# Mutating a nanobody against MASP

The target, MASP from Erythrobacter (possibly a single domain): MKTFMIATGLALASLAAPQVAFAQDQQGSAGIIVSGEFQKNWDRGNQLEAEGLSDLQKAQRDLVKHSAAVVNAQDLRDTSLSRAENAQAAFQSLAARPFVGDAEEARDWAKQAERLSSDWEKFSERSEKGARDLEKAQDRQNDAQDAVQKAEAKIEEGRALKAEAERASRRQARI

The starting nanobody: QVQLQESGGGLVQPGGSLRLSCAASGTIASIDFLGWYRQAPGKERELVASIGNTIYGAYAESVEGRFTISRDNVKNTLYLQMNSLKPEDTAMYYCRDLNATSWGQGTQVTVSS

The predicted pose of the binder on its target:
């Protein structure tokens, strides 16, 4: 089951509000009746808030997804680089030693040198892939961060419109 | 560059609660996104919660409804309230600016019966 987790510690707007609208004596938030000429502004604010909450859910999923990809790519780049450096050092140490031995020992030396240089190449290539993956994942994480900020601004704009319509309706009713 | 230090980990029974803290050496108000990550033994590090400059948090599915991220820009502290802890929540926990490239020491959370 898909879980919608929006806004920590605040449940200011209920998605159940449309379910109670058909009761026809529904009051606005906090028991305030929004009257006639202010209703259009309240409805616009409510629409913006609903759109912003939907946008936020999508952007938050993208953020979690791409933040995971950033970490995975960082780990691939860094662990592969470390392994490539270790293989490089081992190969260079082997290559610096004078070989002394018979033909069988020379063959064993060559096998070891081949394994070390192969590992060096393999892990260097993996590190380069990790670096490319990281750049892409960081771009997508940045895009998701921007989308979260835009959705949050839309929610706050919608809430501000609703609150102003409610205040204006209250001021008029007091006359 | 703001330095972040994790604390608040410990040993807890399944179903228990912990509150992690992430104290900053300077202001965090200029950091757009902060997050909590975790790494269990033998697993990749994962983002478990993230928060921008508003009160809205993003959560991994595995912790939704159980964990709450919050930030206090006055105290320059990030928090993770962890409720209904499960053995699979056992991990080293790290806080970080989502755009940073380095990790702190972390704080160990162990959930065992």
């Amino acid at each position: 089951m898909k879980t919608f987790m929006i806004a920590t510690g605040l449940a200011l707007a209920s998605l159940a509000a449309p379910q109670v609208a058909f009761a026809q004596d529904q009051q606005g938030s906090a028991g305030i009746i929004v009257s006639g000429e202010f209703q259009k502004n309240w409805d616009r604010g409510n629409q913006l808030e609903a759109e912003g909450l939907s946008d936020l859910q999508k952007a938050q999923r993208d953020l979690v997804k791409h933040s995971a990809a950033v970490v995975n790519a960082q780990d691939l780049r860094d662990t592969s680089l470390s392994r490539a450096e270790n293989a490089q050092a081992a190969f260079q140490s082997l290559a610096a030693r004078p070989f002394v031995g018979d033909a069988e020992e020379a063959r064993d030396w060559a096998k070891q040198a081949e394994r070390l240089s192969s590992d060096w190449e393999k892990f260097s290539e993996r590190s380069e892939k990790g670096a490319r993956d990281l750049e892409k994942a960081q771009d997508r994480q940045n895009d998701a961060q921007d989308a979260v900020q835009k959705a949050e601004a839309k929610i706050e704009e919608g809430r501000a419109l609703k609150a102003e319509a409610e205040r204006a309706s209250r001021r008029q009713a007091r006359i | 560059q703001v330095q972040l230090q994790e604390s608040g980990g410990g040993l807890v029974q399944p179903g228990g609660s912990l509150r992690l803290s992430c104290a900053a050496s300077g202001t965090i108000a200029s950091i757009d996104f902060l997050g909590w990550y975790r790494q269990a033994p033998g697993k990749e590090r994962e983002l478990v919660a993230s928060i921008g400059n508003t009160i809205y948090g993003a959560y991994a599915e595995s912790v939704e409804g159980r964990f709450t991220i919050s930030r206090d820009n006055v105290k320059n502290t990030l928090y993770l309230q962890m409720n209904s802890l499960k053995p699979e929540d056992t991990a080293m926990y790290y806080c970080r600016d989502l755009n940073a490239t380095s990790w702190g020491q972390g704080t160990q959370v162990t959930v065992s019966s």

The site is a helical surface spanning target Leu56 to Asp75 and Gln141 to Arg159. Numbering runs sequentially along each chain, not by an antibody scheme. Every structure and binding verdict here comes from computation, not measurement. Each trial mutates the incumbent, the best design so far.

## Trial 1

Q: Where does Gly52Phe + Ile55Gly + Gly57Ala + Leu98Ile stand relative to the incumbent?

A: Far behind in predicted binding. No reliable complex emerges. In the incumbent, CDR2's Gly57 and CDR3's Leu98 make backbone hydrogen bonds to target Gln60 and Gln141 respectively, while Gly52 and Ile55 have no consistent partner. No single mutation can be blamed.

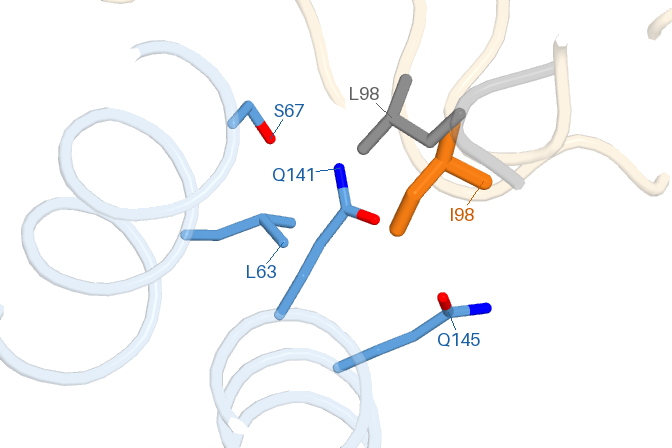
Leu98Ile near target Leu63 and Gln141, with the old side chain gray, the new one orange and target residues blue. In every panel, a dashed line is a polar contact in that particular model; the description keeps to bonds found in a majority of the models.

## Trial 2

Q: Is Leu98Ile alone likely to gain or lose affinity?

A: Likely neither; predicted affinity holds, and the incumbent stays. Isoleucine rests against target Gln141 but gives up leucine's backbone bond there and its contact with target Leu63. The binder shifts, and its Arg96 loses a hydrogen bond to target Gln74. A similarly sized hydrophobic side chain seems tolerable.

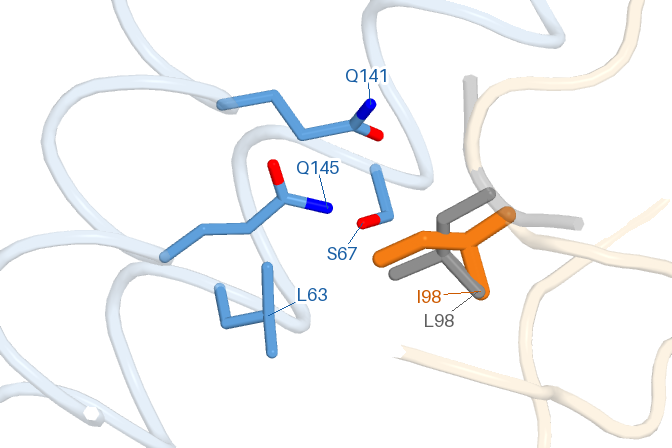
Leu98Ile beside target Leu63, Gln141 and Gln145.

## Trial 3

Q: Does Ser50Leu + Ile55Leu + Ala58Val + Leu98Glu make a better or a worse binder?

A: A far worse one, by prediction, with no dependable placement. Glutamate puts a charge where leucine met the target's hydrophobic Leu63, which may be costly. The CDR2 mutations, including added bulk beside target Gln60, could also contribute.

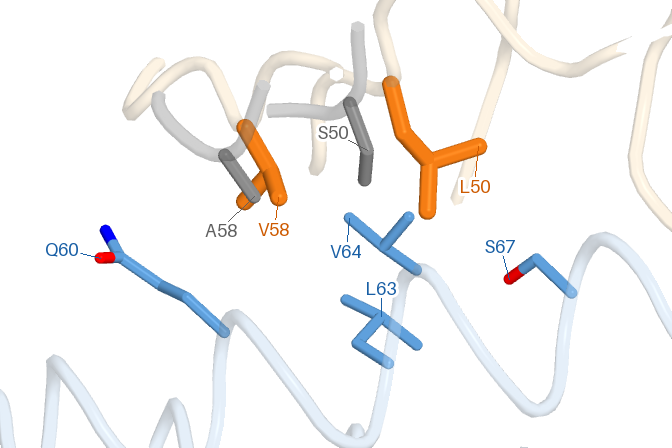
Ala58Val and Ser50Leu near target Gln60, Leu63 and Val64.

## Trial 4

Q: How does Gly52Thr compare with the incumbent?

A: It is predicted to fall behind. Threonine reaches target Glu152, which glycine did not, but the binder moves. Its Thr54 stops nestling against Glu152, and its Arg96 and Asn99 lose hydrogen bonds to target Gln74 and Gln141. A side chain here may crowd CDR2.

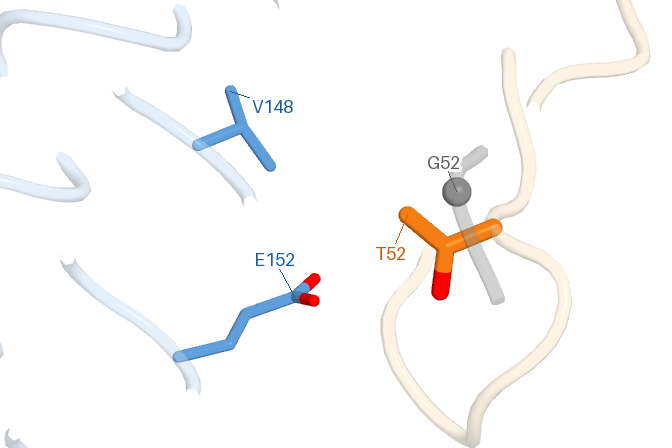
Gly52Thr near target Val148 and Glu152.

## Trial 5

Q: Should Asp32Lys + Leu34Val + Ala58Gly + Ala100Ser raise or lower affinity?

A: Predicted affinity rises, and all four mutations enter the new incumbent. In CDR1, Lys32 only grazes target Gln149, as aspartate did, and position 34 stays off the interface. Gly58 loosens alanine's contact with target Gln60, and Ser100 loses a faint one with Gln74. The binder resettles, its Asn99 trading target Gln141 for Gln145. These contacts neither explain the gain nor single out a mutation.

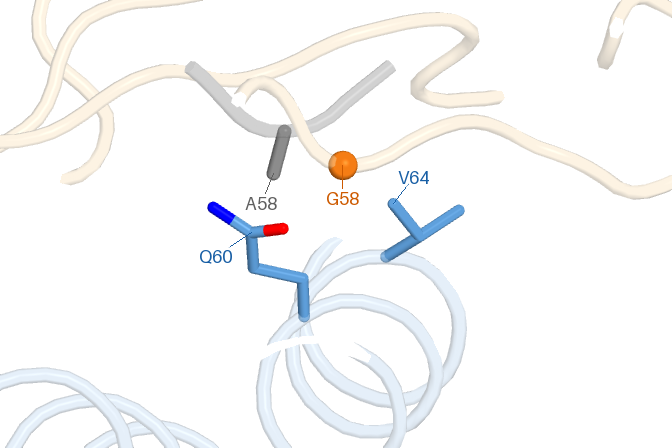
Ala58Gly beside target Gln60 and Val64.

## Trial 6

Q: Is the binder better or worse with Asn99Leu?

A: Worse, in the prediction. The CDR3 asparagine hydrogen-bonds to target Gln145, whereas leucine merely brushes target Gln74 and Gln138. These polar surroundings probably suit an amide better than a hydrocarbon.

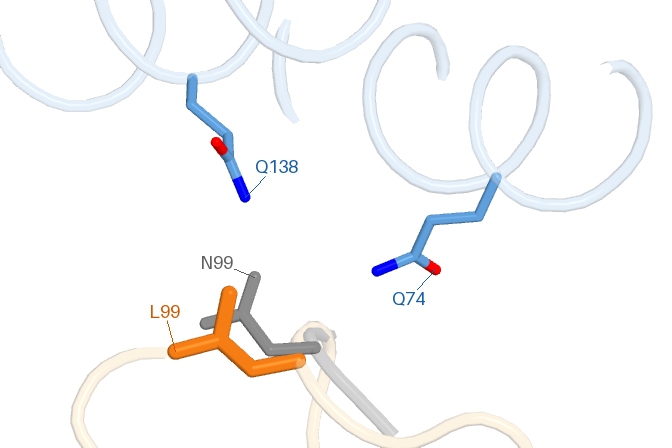
Asn99Leu near target Gln74 and Gln138, with the old binder laid onto the new pose.

## Trial 7

Q: Where does Leu98Phe stand against the incumbent?

A: Far behind in modelled binding. The ring keeps contact with target Leu63 and presses against Gln141 and Gln145, but the binder shifts and the backbone bond to Gln141 disappears. Isoleucine lost that bond without penalty, so bulk is the likelier problem.

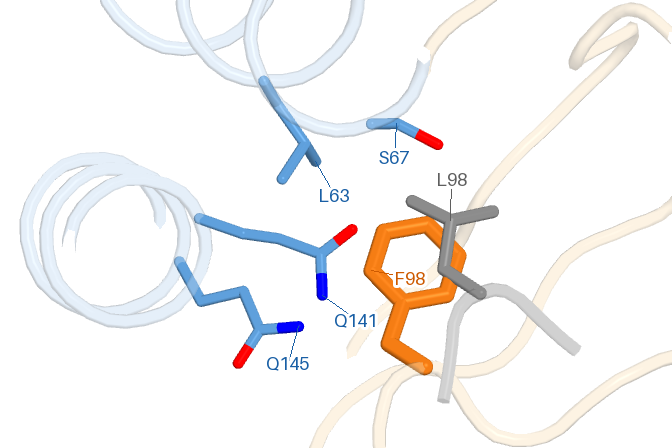
Leu98Phe among target Leu63, Gln141 and Gln145.

## Trial 8

Q: Is Ser50Tyr likely to gain or lose affinity?

A: A large gain is predicted, making this the incumbent. The CDR2 serine scarcely reaches target Leu63 and Val64; tyrosine lies against both and Gln60, plausibly filling a gap over a hydrophobic patch. As the binder adjusts, framework Arg45 gains a backbone hydrogen bond to target Asn72 and a salt bridge to Asp75. Binder Tyr56 adds a hydrogen bond to target Glu156.

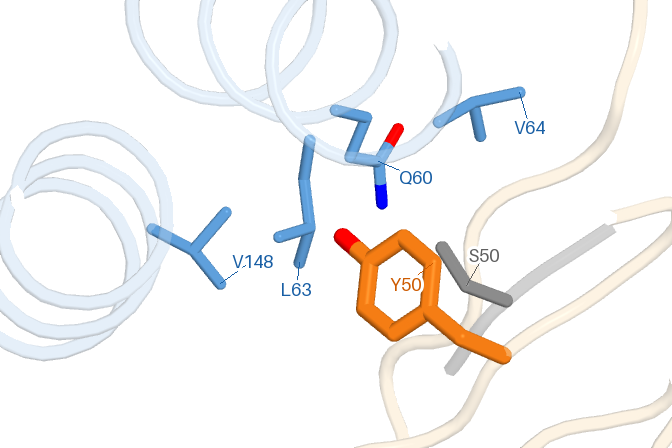
Ser50Tyr beside target Gln60, Leu63 and Val64.

## Trial 9

Q: Does Thr54Ala make a better or a worse binder?

A: A much worse one, as computed. The CDR2 threonine sits against target Glu152 and hydrogen-bonds to it. Alanine is shorter and has no hydroxyl to offer the carboxylate, which probably explains the drop. Binder Asn99 regains its bond to target Gln141, but Arg45 loses its bond to Asn72.

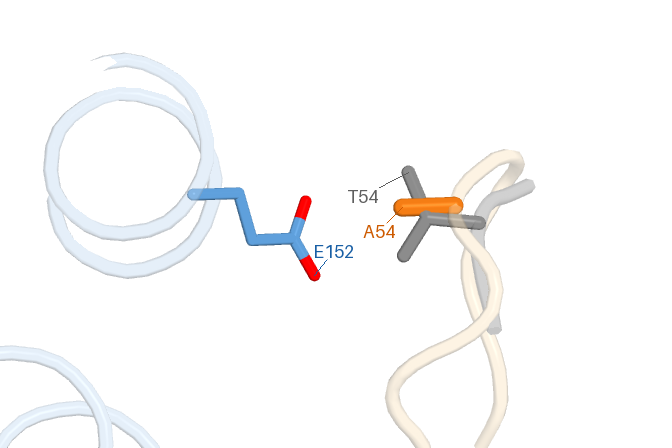
Thr54Ala beside target Glu152.

## Trial 10

Q: How does Phe33Ser compare with the incumbent?

A: It trails far behind in predicted binding. The CDR1 ring bridges target Leu63, Gln145, Val148 and Gln149; serine just skims Gln145, presumably leaving a hollow. The binder shifts, and its Glu44 and Arg45 lose their links to target Asn72 and Asp75. A new salt bridge from binder Lys32 to target Asp146 does not compensate.

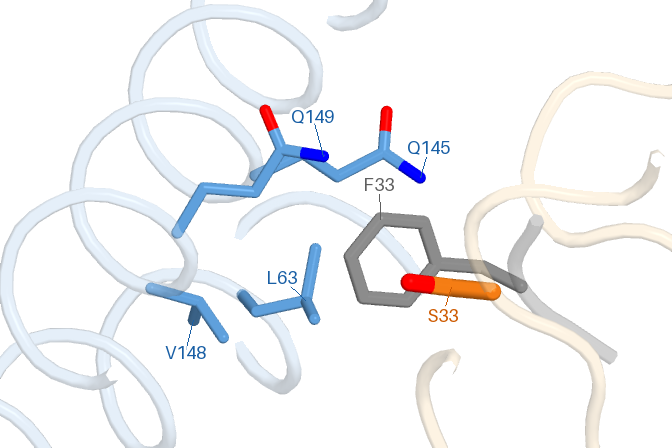
Phe33Ser amid target Leu63, Gln145, Val148 and Gln149.

## Trial 11

Q: Should Tyr59Glu raise or lower affinity?

A: Predicted affinity falls sharply. This CDR2 tyrosine only grazes target Val64, and glutamate has no consistent partner, so direct contacts explain little. Binder Tyr50 gains a hydrogen bond to target Gln60, but Arg45 loses its bonds to Asn72 and Asp75, and Tyr56 leaves Leu56. Tyr59 may support the binder's own shape.

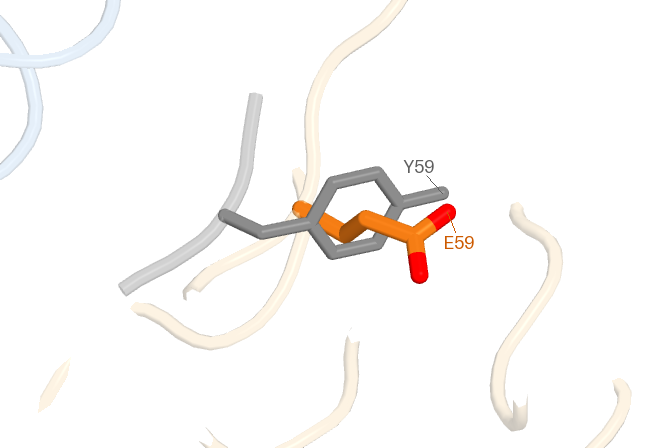
Tyr59Glu, with no target residue close enough to draw.

## Trial 12

Q: Is the binder better or worse with Phe33His + Thr54Arg + Gly57Ser + Gly58Tyr?

A: Far worse, by prediction. Binder positions 33, 54 and 57 lose their contacts, including those with target Leu63, Glu152 and Gln60 respectively, and Tyr58 brushes target Lys2 instead of Gln60. The displaced framework also releases target Val71 and Asn72. Replacing Phe33 and Thr54 is suspect, given the earlier single mutations, but neither is isolated here.

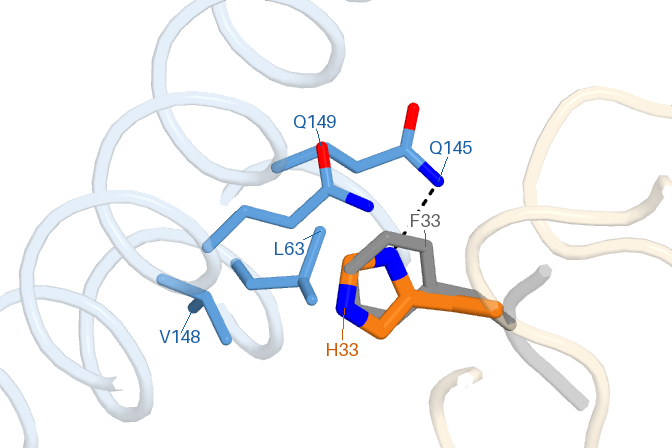
Phe33His with target Leu63, Gln145, Val148 and Gln149.

## Trial 13

Q: Where does Tyr50Phe + Tyr56Arg + Gly58Tyr + Thr101Gly stand?

A: Far behind the incumbent in predicted binding. The nanobody docks elsewhere, with Phe50 against target Phe91, Gln92 and Trp120, Tyr58 against Gln88 and Trp120, and CDR3's Gly101 near Trp109. Arg56 keeps none of tyrosine's contacts, including hydrogen bonds to target Glu156 and Arg159. Which mutation drives the move is unresolved.

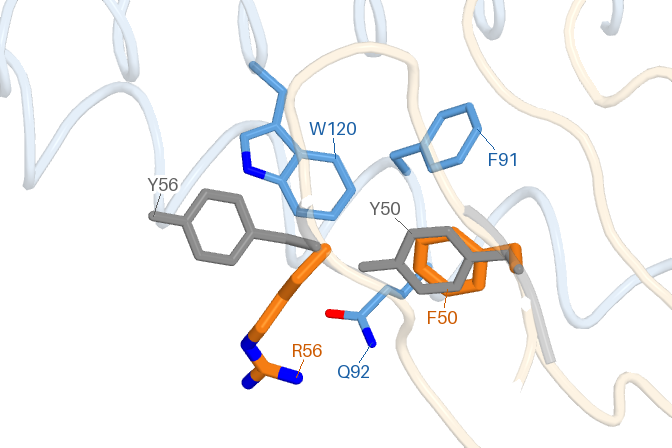
Tyr50Phe and Tyr56Arg with target Phe91, Gln92 and Trp120, the old binder laid onto the new pose.

## Trial 14

Q: Is Gly57Ala alone likely to gain or lose affinity?

A: It is predicted to gain, and becomes the incumbent. The backbone hydrogen bond to target Gln60 persists, so contacts do not explain the improvement; alanine may stiffen CDR2. Its presence in trial 1 shows how a group can mask a useful mutation, although the surrounding sequence has also changed.

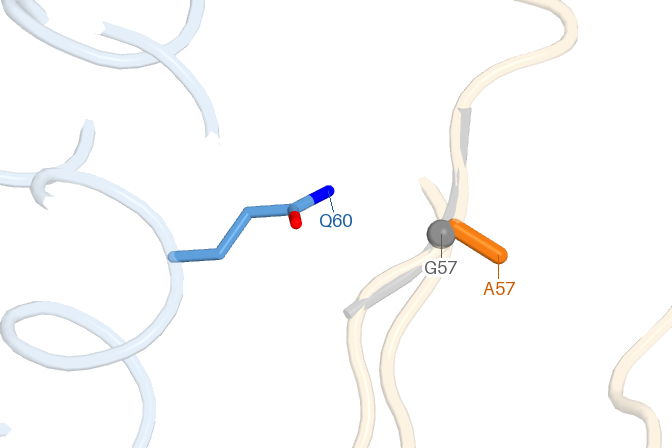
Gly57Ala beside target Gln60.

## Trial 15

Q: Does Tyr50Asp + Gly58Ala + Arg96Asn + Asn99Arg make a better or a worse binder?

A: A far worse one is predicted, with no trustworthy docking. Aspartate replaces the ring covering target Leu63, while CDR3 loses the side chains bonded to target Gln74 and Gln145. Any of these changes could matter.

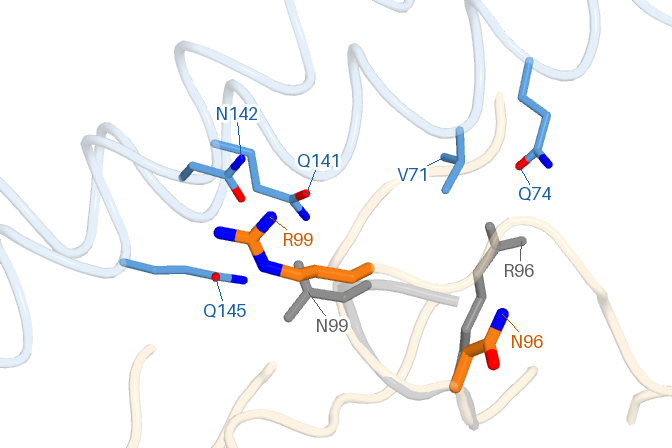
Asn99Arg and Arg96Asn near target Gln74, Gln141 and Gln145, with the variant laid onto the earlier design's pose.

## The final design

The best design comes from trial 14 and carries Asp32Lys + Leu34Val + Ser50Tyr + Gly57Ala + Ala58Gly + Ala100Ser. It is confidently modelled and predicted to bind far better than the start.

Its sequence: QVQLQESGGGLVQPGGSLRLSCAASGTIASIKFVGWYRQAPGKERELVAYIGNTIYAGYAESVEGRFTISRDNVKNTLYLQMNSLKPEDTAMYYCRDLNSTSWGQGTQVTVSS

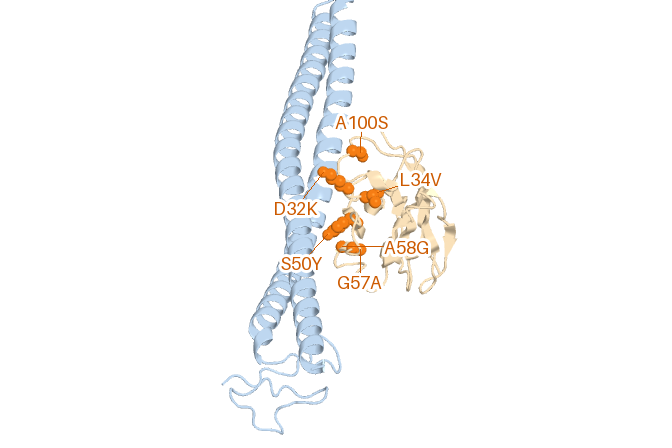
The final complex, target pale blue and binder pale orange, with side chains that differ from the start as orange spheres.

## What this target wants

The predictions favor aromatic rings around target Leu63: binder Phe33 toward Val148 and Tyr50 toward Gln60. Binder position 98 suits leucine or isoleucine. At the polar margins, they favor binder Thr54 for target Glu152 and Asn99 for Gln145. They also favor alanine at binder position 57 and keeping Gly52 and Tyr59.

Other contacts in the final model are never tested singly. Binder Tyr56 bonds to target Glu156 and Arg159, Arg96 to Gln74, and Arg45 to Asn72 and Asp75, while framework Tyr37, Arg45 and Trp103 cover target Val71.

The predictions argue against shrinking binder Phe33 or Thr54, or introducing a ring at 98, a hydrophobic residue at 99 or an acid at 59. A new contact is no benefit in itself if the rest of the interface is disturbed to make it.